Q: What is the target?

A: It is RaiA, a ribosome-associated translation inhibitor from an Acidobacteriota bacterium, possibly just one domain of it. The designs are 63-residue minibinders. Every structure and every verdict on binding here is computed, not measured.

Q: The target sequence is: MRLLLTGRQVEITSTLRRLVDARLAKLERRLGDALMSVQVVLSKEKNRFVAEIVTHARQDHILTGVGTAASWSASLTGAVKKVLQQAETVKGKWQQRKRSATSVRNLPPAVQVRAPRTRRRA

The starting binder is: EVKHYLYDEEIAKEISRRLGMPYEAREEDGTRYFIFRTPESDEELQREIFRAWLEIAKEELNQ

Here is the predicted structure of the unmutated complex.
Amino acid sequence: MRLLLTGRQVEITSTLRRLVDARLAKLERRLGDALMSVQVVLSKEKNRFVAEIVTHARQDHILTGVGTAASWSASLTGAVKKVLQQAETVKGKWQQRKRSATSVRNLPPAVQVRAPRTRRRA
Amino acid sequence: EVKHYLYDEEIAKEISRRLGMPYEAREEDGTRYFIFRTPESDEELQREIFRAWLEIAKEELNQ
Repeated sequence: MRLLLTGRQVEITSTLRRLVDARLAKLERRLGDALMSVQVVLSKEKNRFVAEIVTHARQDHILTGVGTAASWSASLTGAVKKVLQQAETVKGKWQQRKRSATSVRNLPPAVQVRAPRTRRRA
Repeated sequence: EVKHYLYDEEIAKEISRRLGMPYEAREEDGTRYFIFRTPESDEELQREIFRAWLEIAKEELNQ
């Protein structure tokens, strides 16, 4: 998954990056192959932690969610929830296209094992 | 100041090439990352980074 993490007067520490990754893991799991890239924009004003998630999905769908809370954990969770809500509206279109190409269910294929995608080239 | 963090150097290089902007490469806790810095007041440059990054992602999907 391609990630752009933007901090507006926010230092993105390793700890904050891991929190972002943990919250995005739900998004990645729910969207699977439909997820192309994600931008996370983090900003803070006094006690308001604002997380905006902009997701580029299949067929040029852009899914956006904003979470505002008293912690990064809660704001990111809220943002992910809103992206997933938008994803539910478009998800049928992606699955319909897959199903339309092969409308008859064959043998269940072996599930592609989701190996950790390495960032060795980073 | 607004900082834009990337975790794939090939993408950072391509953004740098397209925008004529340098990036800083760092490593913390075994994780390499790449930073573009933009002034808080230069919202157009901030958008240019996002636009370039999104375009690169789209191009790789079409290859």

Where is the site?

A: It covers the target's first strand, around Leu3 to Arg8, the strand from Met36 to Val41, and His56, Asp60 and Ile62, with Arg2 at one end and a helix bearing Ser14, Arg17 and Arg18 alongside. The binder pairs its own first strand with the target's and lays its second helix across the sheet. Each mutant is compared with the incumbent, the best design so far.

Q: The first mutant changes binder Val2 to Asp. The valine rests against target Arg8. What happens?

A: Predicted binding is essentially unchanged, so the starting design stays. Asp2 still lies against Arg8 but forms no salt bridge with it. A few contacts shift elsewhere, including loss of the bridge from binder Lys3 to target Glu11.

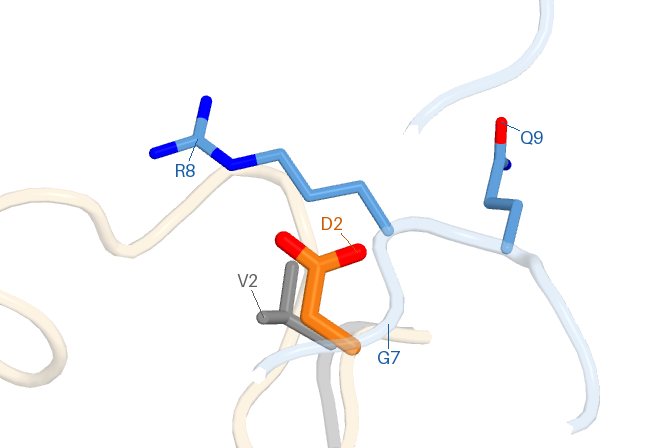
Val2 to Asp near target Gly7, Arg8 and Gln9, with the old side chain gray, the new one orange and target residues blue. Dashes in these pictures mark polar contacts in a single prediction; a bond that most other predictions lack is treated as absent in the text.

Q: Binder Asp8, in a loop, has no steady contact with the target. What about Asp8 to Glu?

A: The predicted effect is neutral, and the replacement is dropped. The longer side chain reaches target Arg2 and forms a salt bridge, but an exposed ion pair may gain little over contact with water.

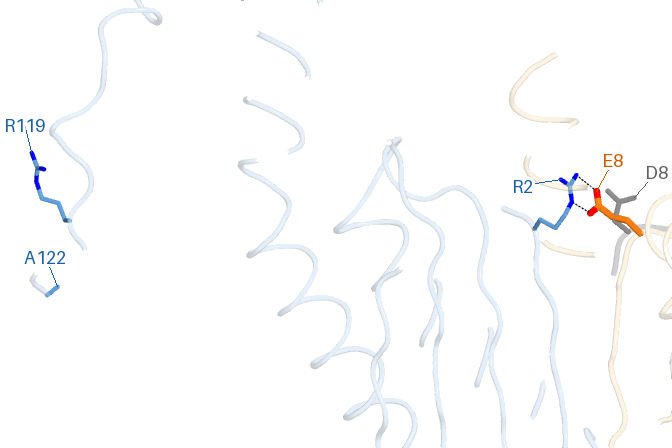
Asp8 to Glu, with target Arg2, Arg119 and Ala122.

Q: Binder Lys3 has a backbone hydrogen bond to target Gly7 and that bridge to Glu11. How does Lys3 to Tyr fare?

A: It is predicted to impair binding and is discarded. The backbone bond survives, but tyrosine cannot make the salt bridge. Since the Val2 mutant loses that bridge without penalty, the bulky ring may also simply suit this strand position less well.

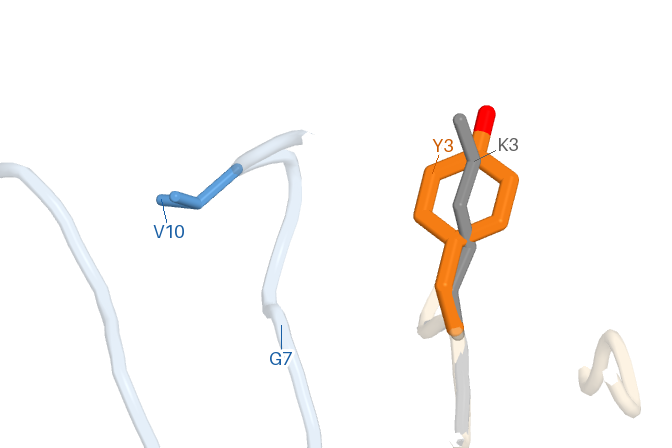
Lys3 to Tyr, with target Gly7 and Val10.

Q: In the second helix, binder Lys58 leans on target His56 and pairs with Asp60. And Lys58 to Met?

A: The predicted effect is negative, so lysine stays. Methionine holds no steady contact with the target. It has a similar shape but no charge, suggesting that attraction to Asp60 keeps the side chain in place.

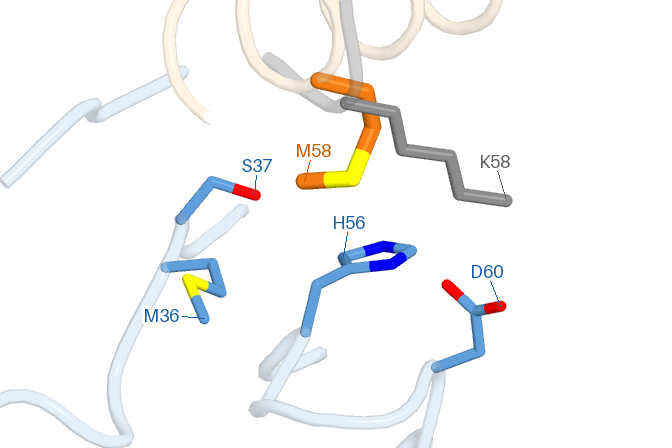
Lys58 to Met, with target Met36, Ser37, His56 and Asp60.

Q: Binder Tyr7 sits against target Leu3 and Arg17. What does Tyr7 to Phe do?

A: It leaves predicted binding about level and is not adopted. Phenylalanine keeps both neighbours and also touches target Leu5. The ring appears to do the work, with the hydroxyl dispensable.

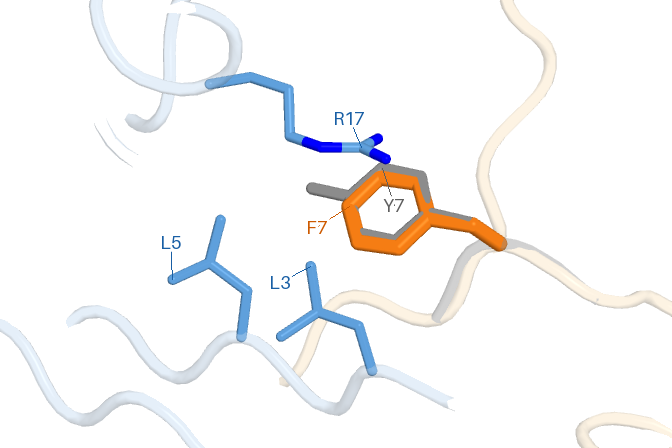
Tyr7 to Phe, with target Leu3, Leu5 and Arg17.

Q: Take binder Glu43 to Thr together with Leu61 to Ile. Glu43 has no stable partner on the target, while Leu61 touches Met36.

A: The pair makes no appreciable predicted difference, and neither is kept. Thr43 also stays clear of the target, and Ile61 meets Met36 as leucine does, so the interface chemistry hardly changes.

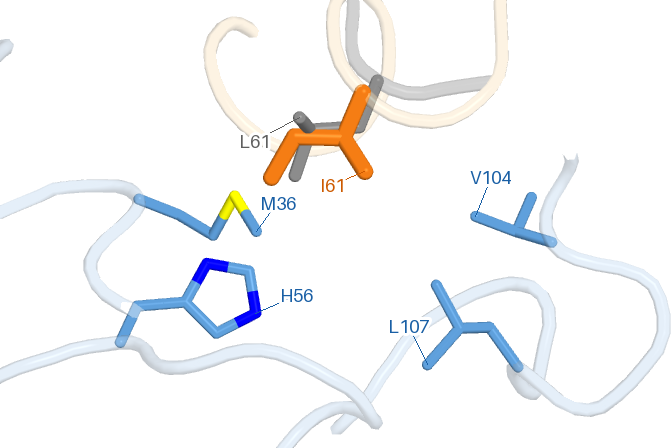
Leu61 to Ile, with target Met36, His56, Val104 and Leu107.

Q: Binder Glu10, in the first helix, makes no lasting target contact. What comes of Glu10 to Tyr?

A: The predicted effect is again neutral, and the incumbent stands. Tyrosine finds no steady partner either, so its ring presumably adds no useful surface.

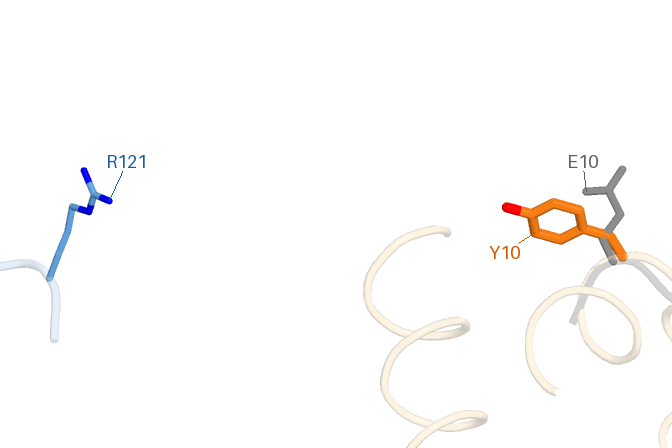
Glu10 to Tyr, with target Arg121.

Q: Binder Trp53 spans target Arg2, Leu3, Leu4, Ser37, Val38 and Gln39. What about Trp53 to Phe?

A: It is predicted to improve binding by a large margin and becomes the incumbent. Phenylalanine covers the same patch except Val38. Binder Phe50 shifts from target Gln39 to Thr6, and binder Tyr7 gains a hydrogen bond to Arg17. The smaller ring probably lets the helix settle more comfortably on the sheet, even though it touches less.

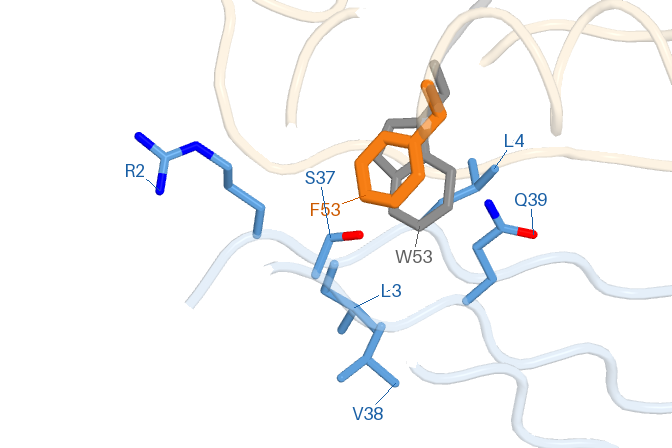
Trp53 to Phe, with target Arg2, Leu3, Leu4, Ser37, Val38 and Gln39.

Q: In this incumbent, binder Asp29 forms a salt bridge with target Arg18. How about Asp29 to His?

A: Predicted binding holds steady, and the Phe53 design remains. Histidine gives up the bridge and only grazes target Ser14, which suggests that this peripheral ion pair contributes little.

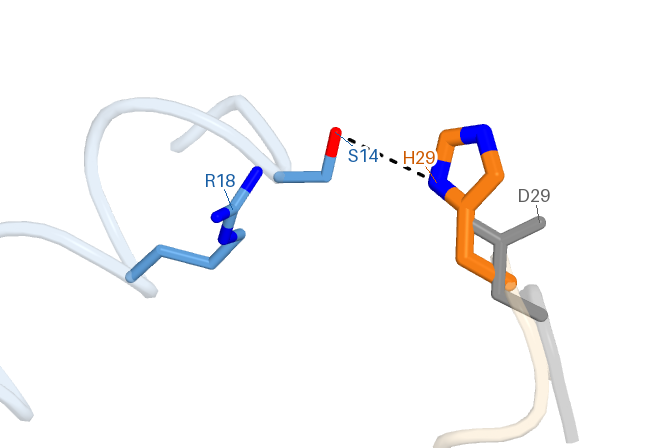
Asp29 to His, with target Ser14 and Arg18.

Q: Binder Leu54 contacts target His56 and Ile62. What follows from Leu54 to His?

A: There is no clear predicted change, so it is set aside. Histidine touches His56 and hydrogen bonds to it, but leaves Ile62. Elsewhere, binder Phe50 regains Gln39, while the links from Tyr7 to Arg17, Asp29 to Arg18 and Lys58 to His56 weaken or vanish. Gains and losses may cancel.

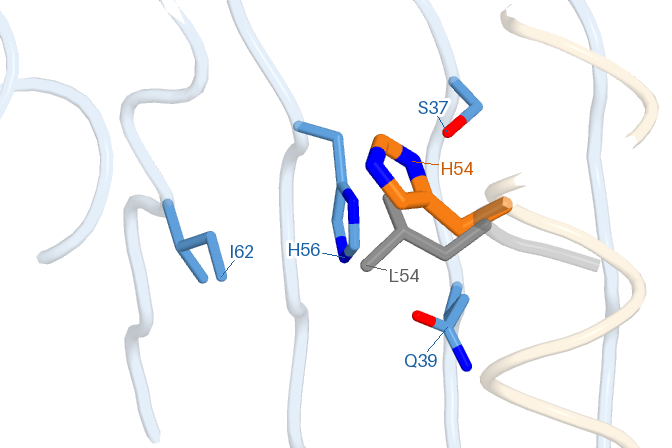
Leu54 to His, with target Ser37, Gln39, His56 and Ile62.

Q: On the binder's first strand, His4 lies against target Thr6 and hydrogen bonds to it. And His4 to Arg?

A: The predicted effect is strongly negative, and the mutant is rejected. Arginine keeps Thr6, reaches Leu4 and adds a hydrogen bond to Gln39. However, binder Phe50 moves off target Leu4 and Thr6 toward Gln39 and Val54, and Tyr7 loses its hydrogen bond to Arg17. The long, charged side chain likely intrudes where the helix meets the sheet.

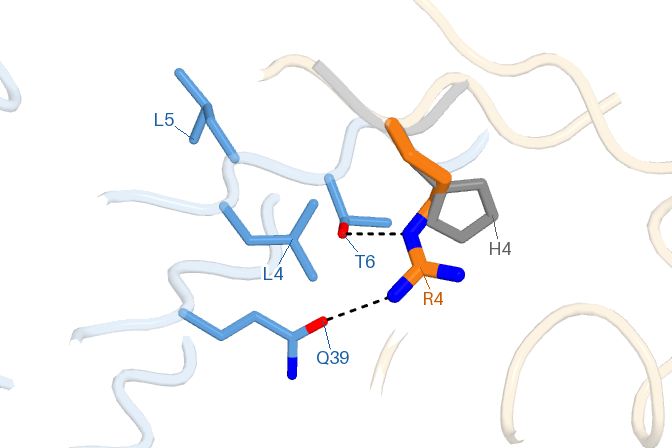
His4 to Arg, with target Leu4, Leu5, Thr6 and Gln39.

Q: Binder Glu60 rests on target Arg2 and forms a salt bridge with it. What does Glu60 to Asp do?

A: Its predicted effect is negligible, and glutamate stays. Aspartate preserves both interactions, so either length of acid seems able to reach the flexible arginine.

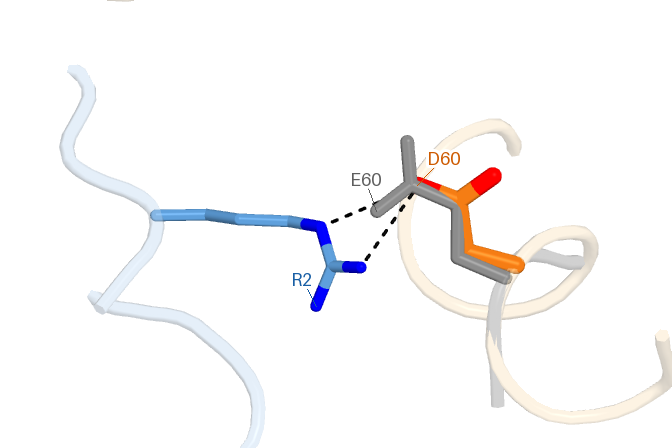
Glu60 to Asp, with target Arg2.

Q: Back at binder Lys58, with its contacts to target His56 and Asp60, what about Lys58 to Arg?

A: Predicted binding is much the same, so the incumbent is unchanged. Arginine retains His56 and the bridge, and also lies against Asp60. Alongside the methionine result, this points to positive charge as the useful feature.

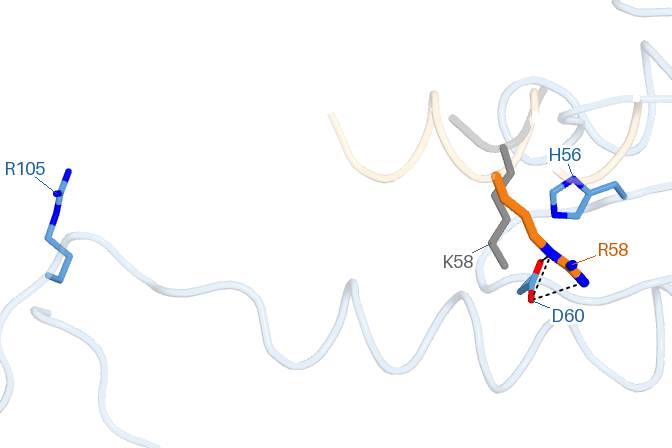
Lys58 to Arg, with target His56, Asp60 and Arg105.

Q: Binder Leu61 touches target Met36. How does Leu61 to Asp fare?

A: This replacement is predicted to improve binding, and it joins Phe53 in the incumbent. Aspartate keeps the Met36 contact and adds a salt bridge to target Arg2. Isoleucine, in the earlier neutral pair, offers no such charge, so the benefit plausibly comes from the ion pair.

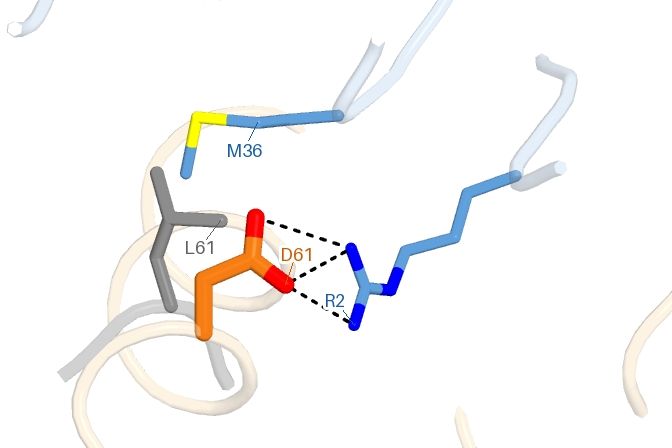
Leu61 to Asp, with target Arg2 and Met36.

Q: Now combine binder Tyr7 to Phe with Ala57 to Val. Tyr7 touches target Leu3 and Arg17, hydrogen bonding to the latter, and Ala57 touches Arg2.

A: Together they have a neutral predicted effect and are not carried forward. Phe7 trades the hydrogen bond for contact with Leu5. Val57 extends to target Met36 and Ser37, while binder Glu60 stops resting on Arg2. The added nonpolar contact may only offset what is lost.

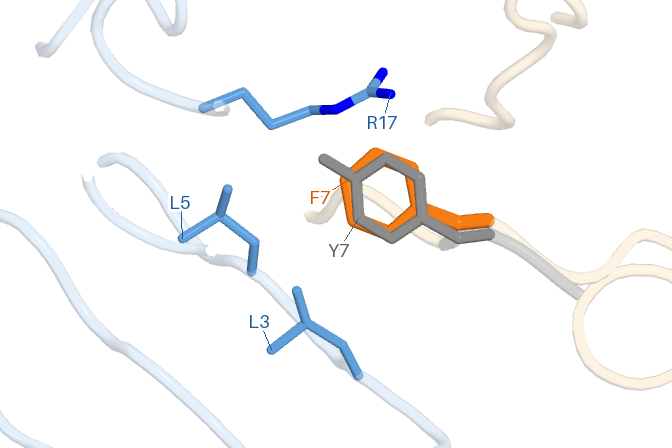
Tyr7 to Phe, with target Leu3, Leu5 and Arg17.

Q: What about binder Glu1 to Pro with Leu54 to Met? Glu1 brushes target Gly7 and Gln9, and Leu54 now contacts His56.

A: The predicted effect is positive, and both enter the incumbent. Pro1 only skims Gly7, while Met54 touches Gln39 as well as His56. Flexible methionine may fit the sheet better, but neither replacement appears alone, so the credit cannot be assigned.

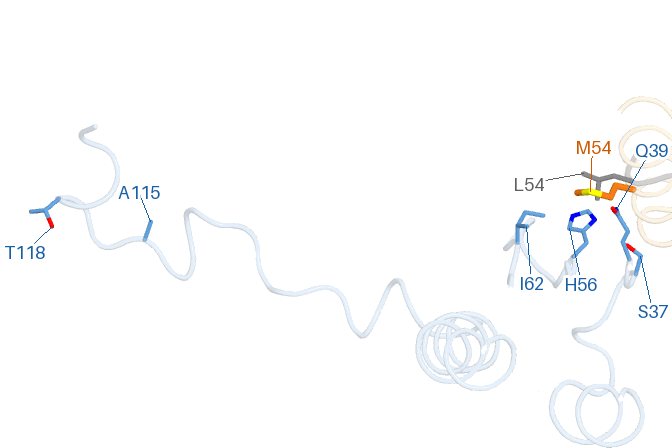
Leu54 to Met, with target Ser37, Gln39, His56, Ile62, Ala115 and Thr118.

Q: Binder Leu6 sits against target Leu4, and Tyr7 against Leu3 and Arg17. What happens with Leu6 to Trp plus Tyr7 to His?

A: The pair is predicted to impair binding severely and is discarded. The binder can no longer be placed reliably, so there are no new contacts to interpret. Tryptophan might crowd the strand pairing, or histidine might be too polar beside Leu3; either or both could be responsible.

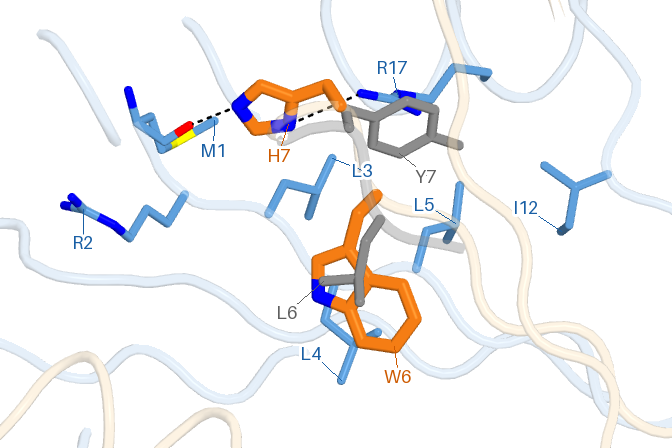
Leu6 to Trp and Tyr7 to His, with target Met1 to Leu5, Ile12 and Arg17.

Q: Binder Ala57 touches target Arg2. What does Ala57 to Asp bring?

A: It is predicted to impair binding, so alanine stays. Asp57 bridges to Arg2, touches Met36 and hydrogen bonds to Ser37, but binder Asp61 loses its own bridge to Arg2 and Lys58 leaves Met36. The acids probably compete for the arginine. Valine's tolerance in the earlier pair suggests that charge is more of a problem than size.

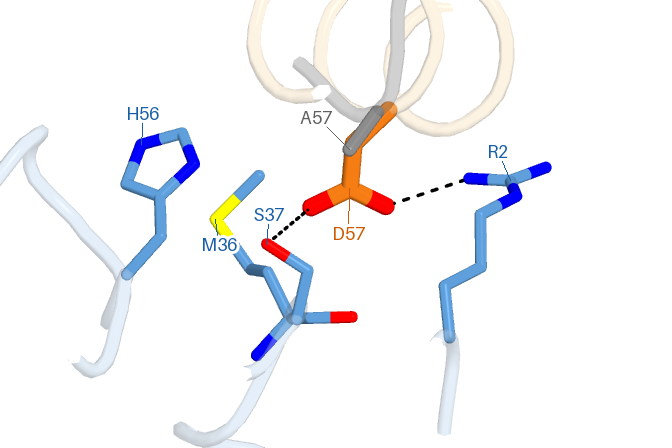
Ala57 to Asp, with target Arg2, Met36, Ser37 and His56.

Q: Binder Ile11, in the first helix, also lies against target Arg2. And Ile11 to Val?

A: The predicted effect is negative, and isoleucine is retained. The shorter valine hardly reaches Arg2, and binder Ala57 loses touch with it too. New contacts from binder Glu40 to target Gln9 do not compensate. Isoleucine likely helps support the arginine's nonpolar stem.

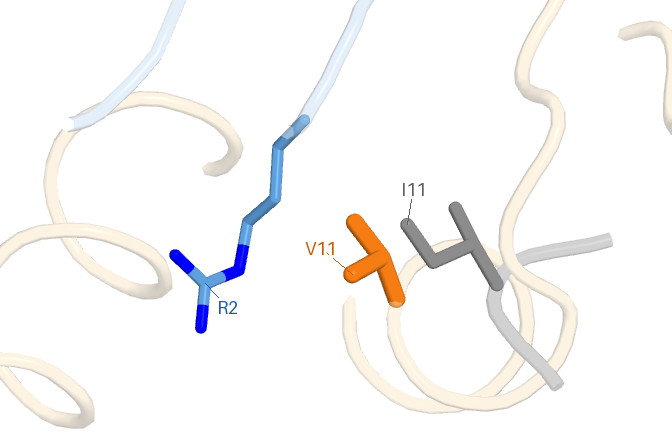
Ile11 to Val, with target Arg2.

Q: Which design is best overall?

A: It carries Glu1 to Pro, Trp53 to Phe, Leu54 to Met and Leu61 to Asp. It is predicted to bind far better than the start, and its interface is modelled with confidence.

Its sequence is: PVKHYLYDEEIAKEISRRLGMPYEAREEDGTRYFIFRTPESDEELQREIFRAFMEIAKEEDNQ

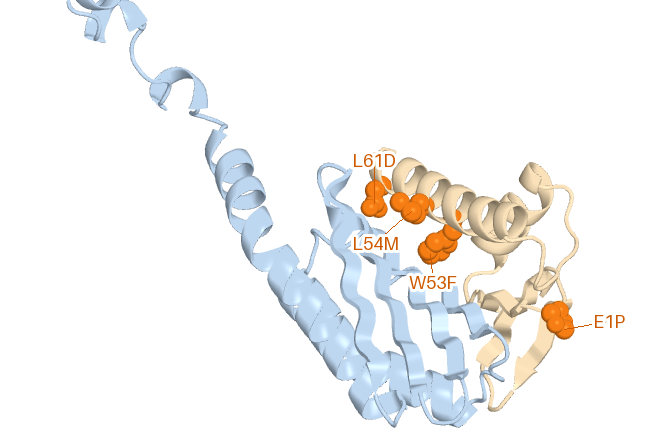
The final complex, with the target pale blue, the binder pale orange and side chains that differ from the start as orange spheres.

Q: What does this target want from a binder?

A: The predictions favor a strand paired with target Leu5 and Gly7, with binder Lys3 retained, His4 against Thr6, Leu6 against Leu4, and tyrosine or phenylalanine at position 7. On the helix, they favor Phe50 and especially Phe53 over target Leu4, with Met54, adopted alongside Pro1, beside Gln39 and His56. Binder position 58 needs a positive charge for target Asp60. Target Arg2 is best served by nonpolar support from binder Ile11 and Ala57, with acids at positions 60 and 61.

They disfavor tyrosine at binder position 3, arginine at 4, tryptophan at 6 combined with histidine at 7, valine at 11, tryptophan at 53, aspartate at 57 and methionine at 58. Added contacts appear to help only when they leave the neighbouring ones well seated.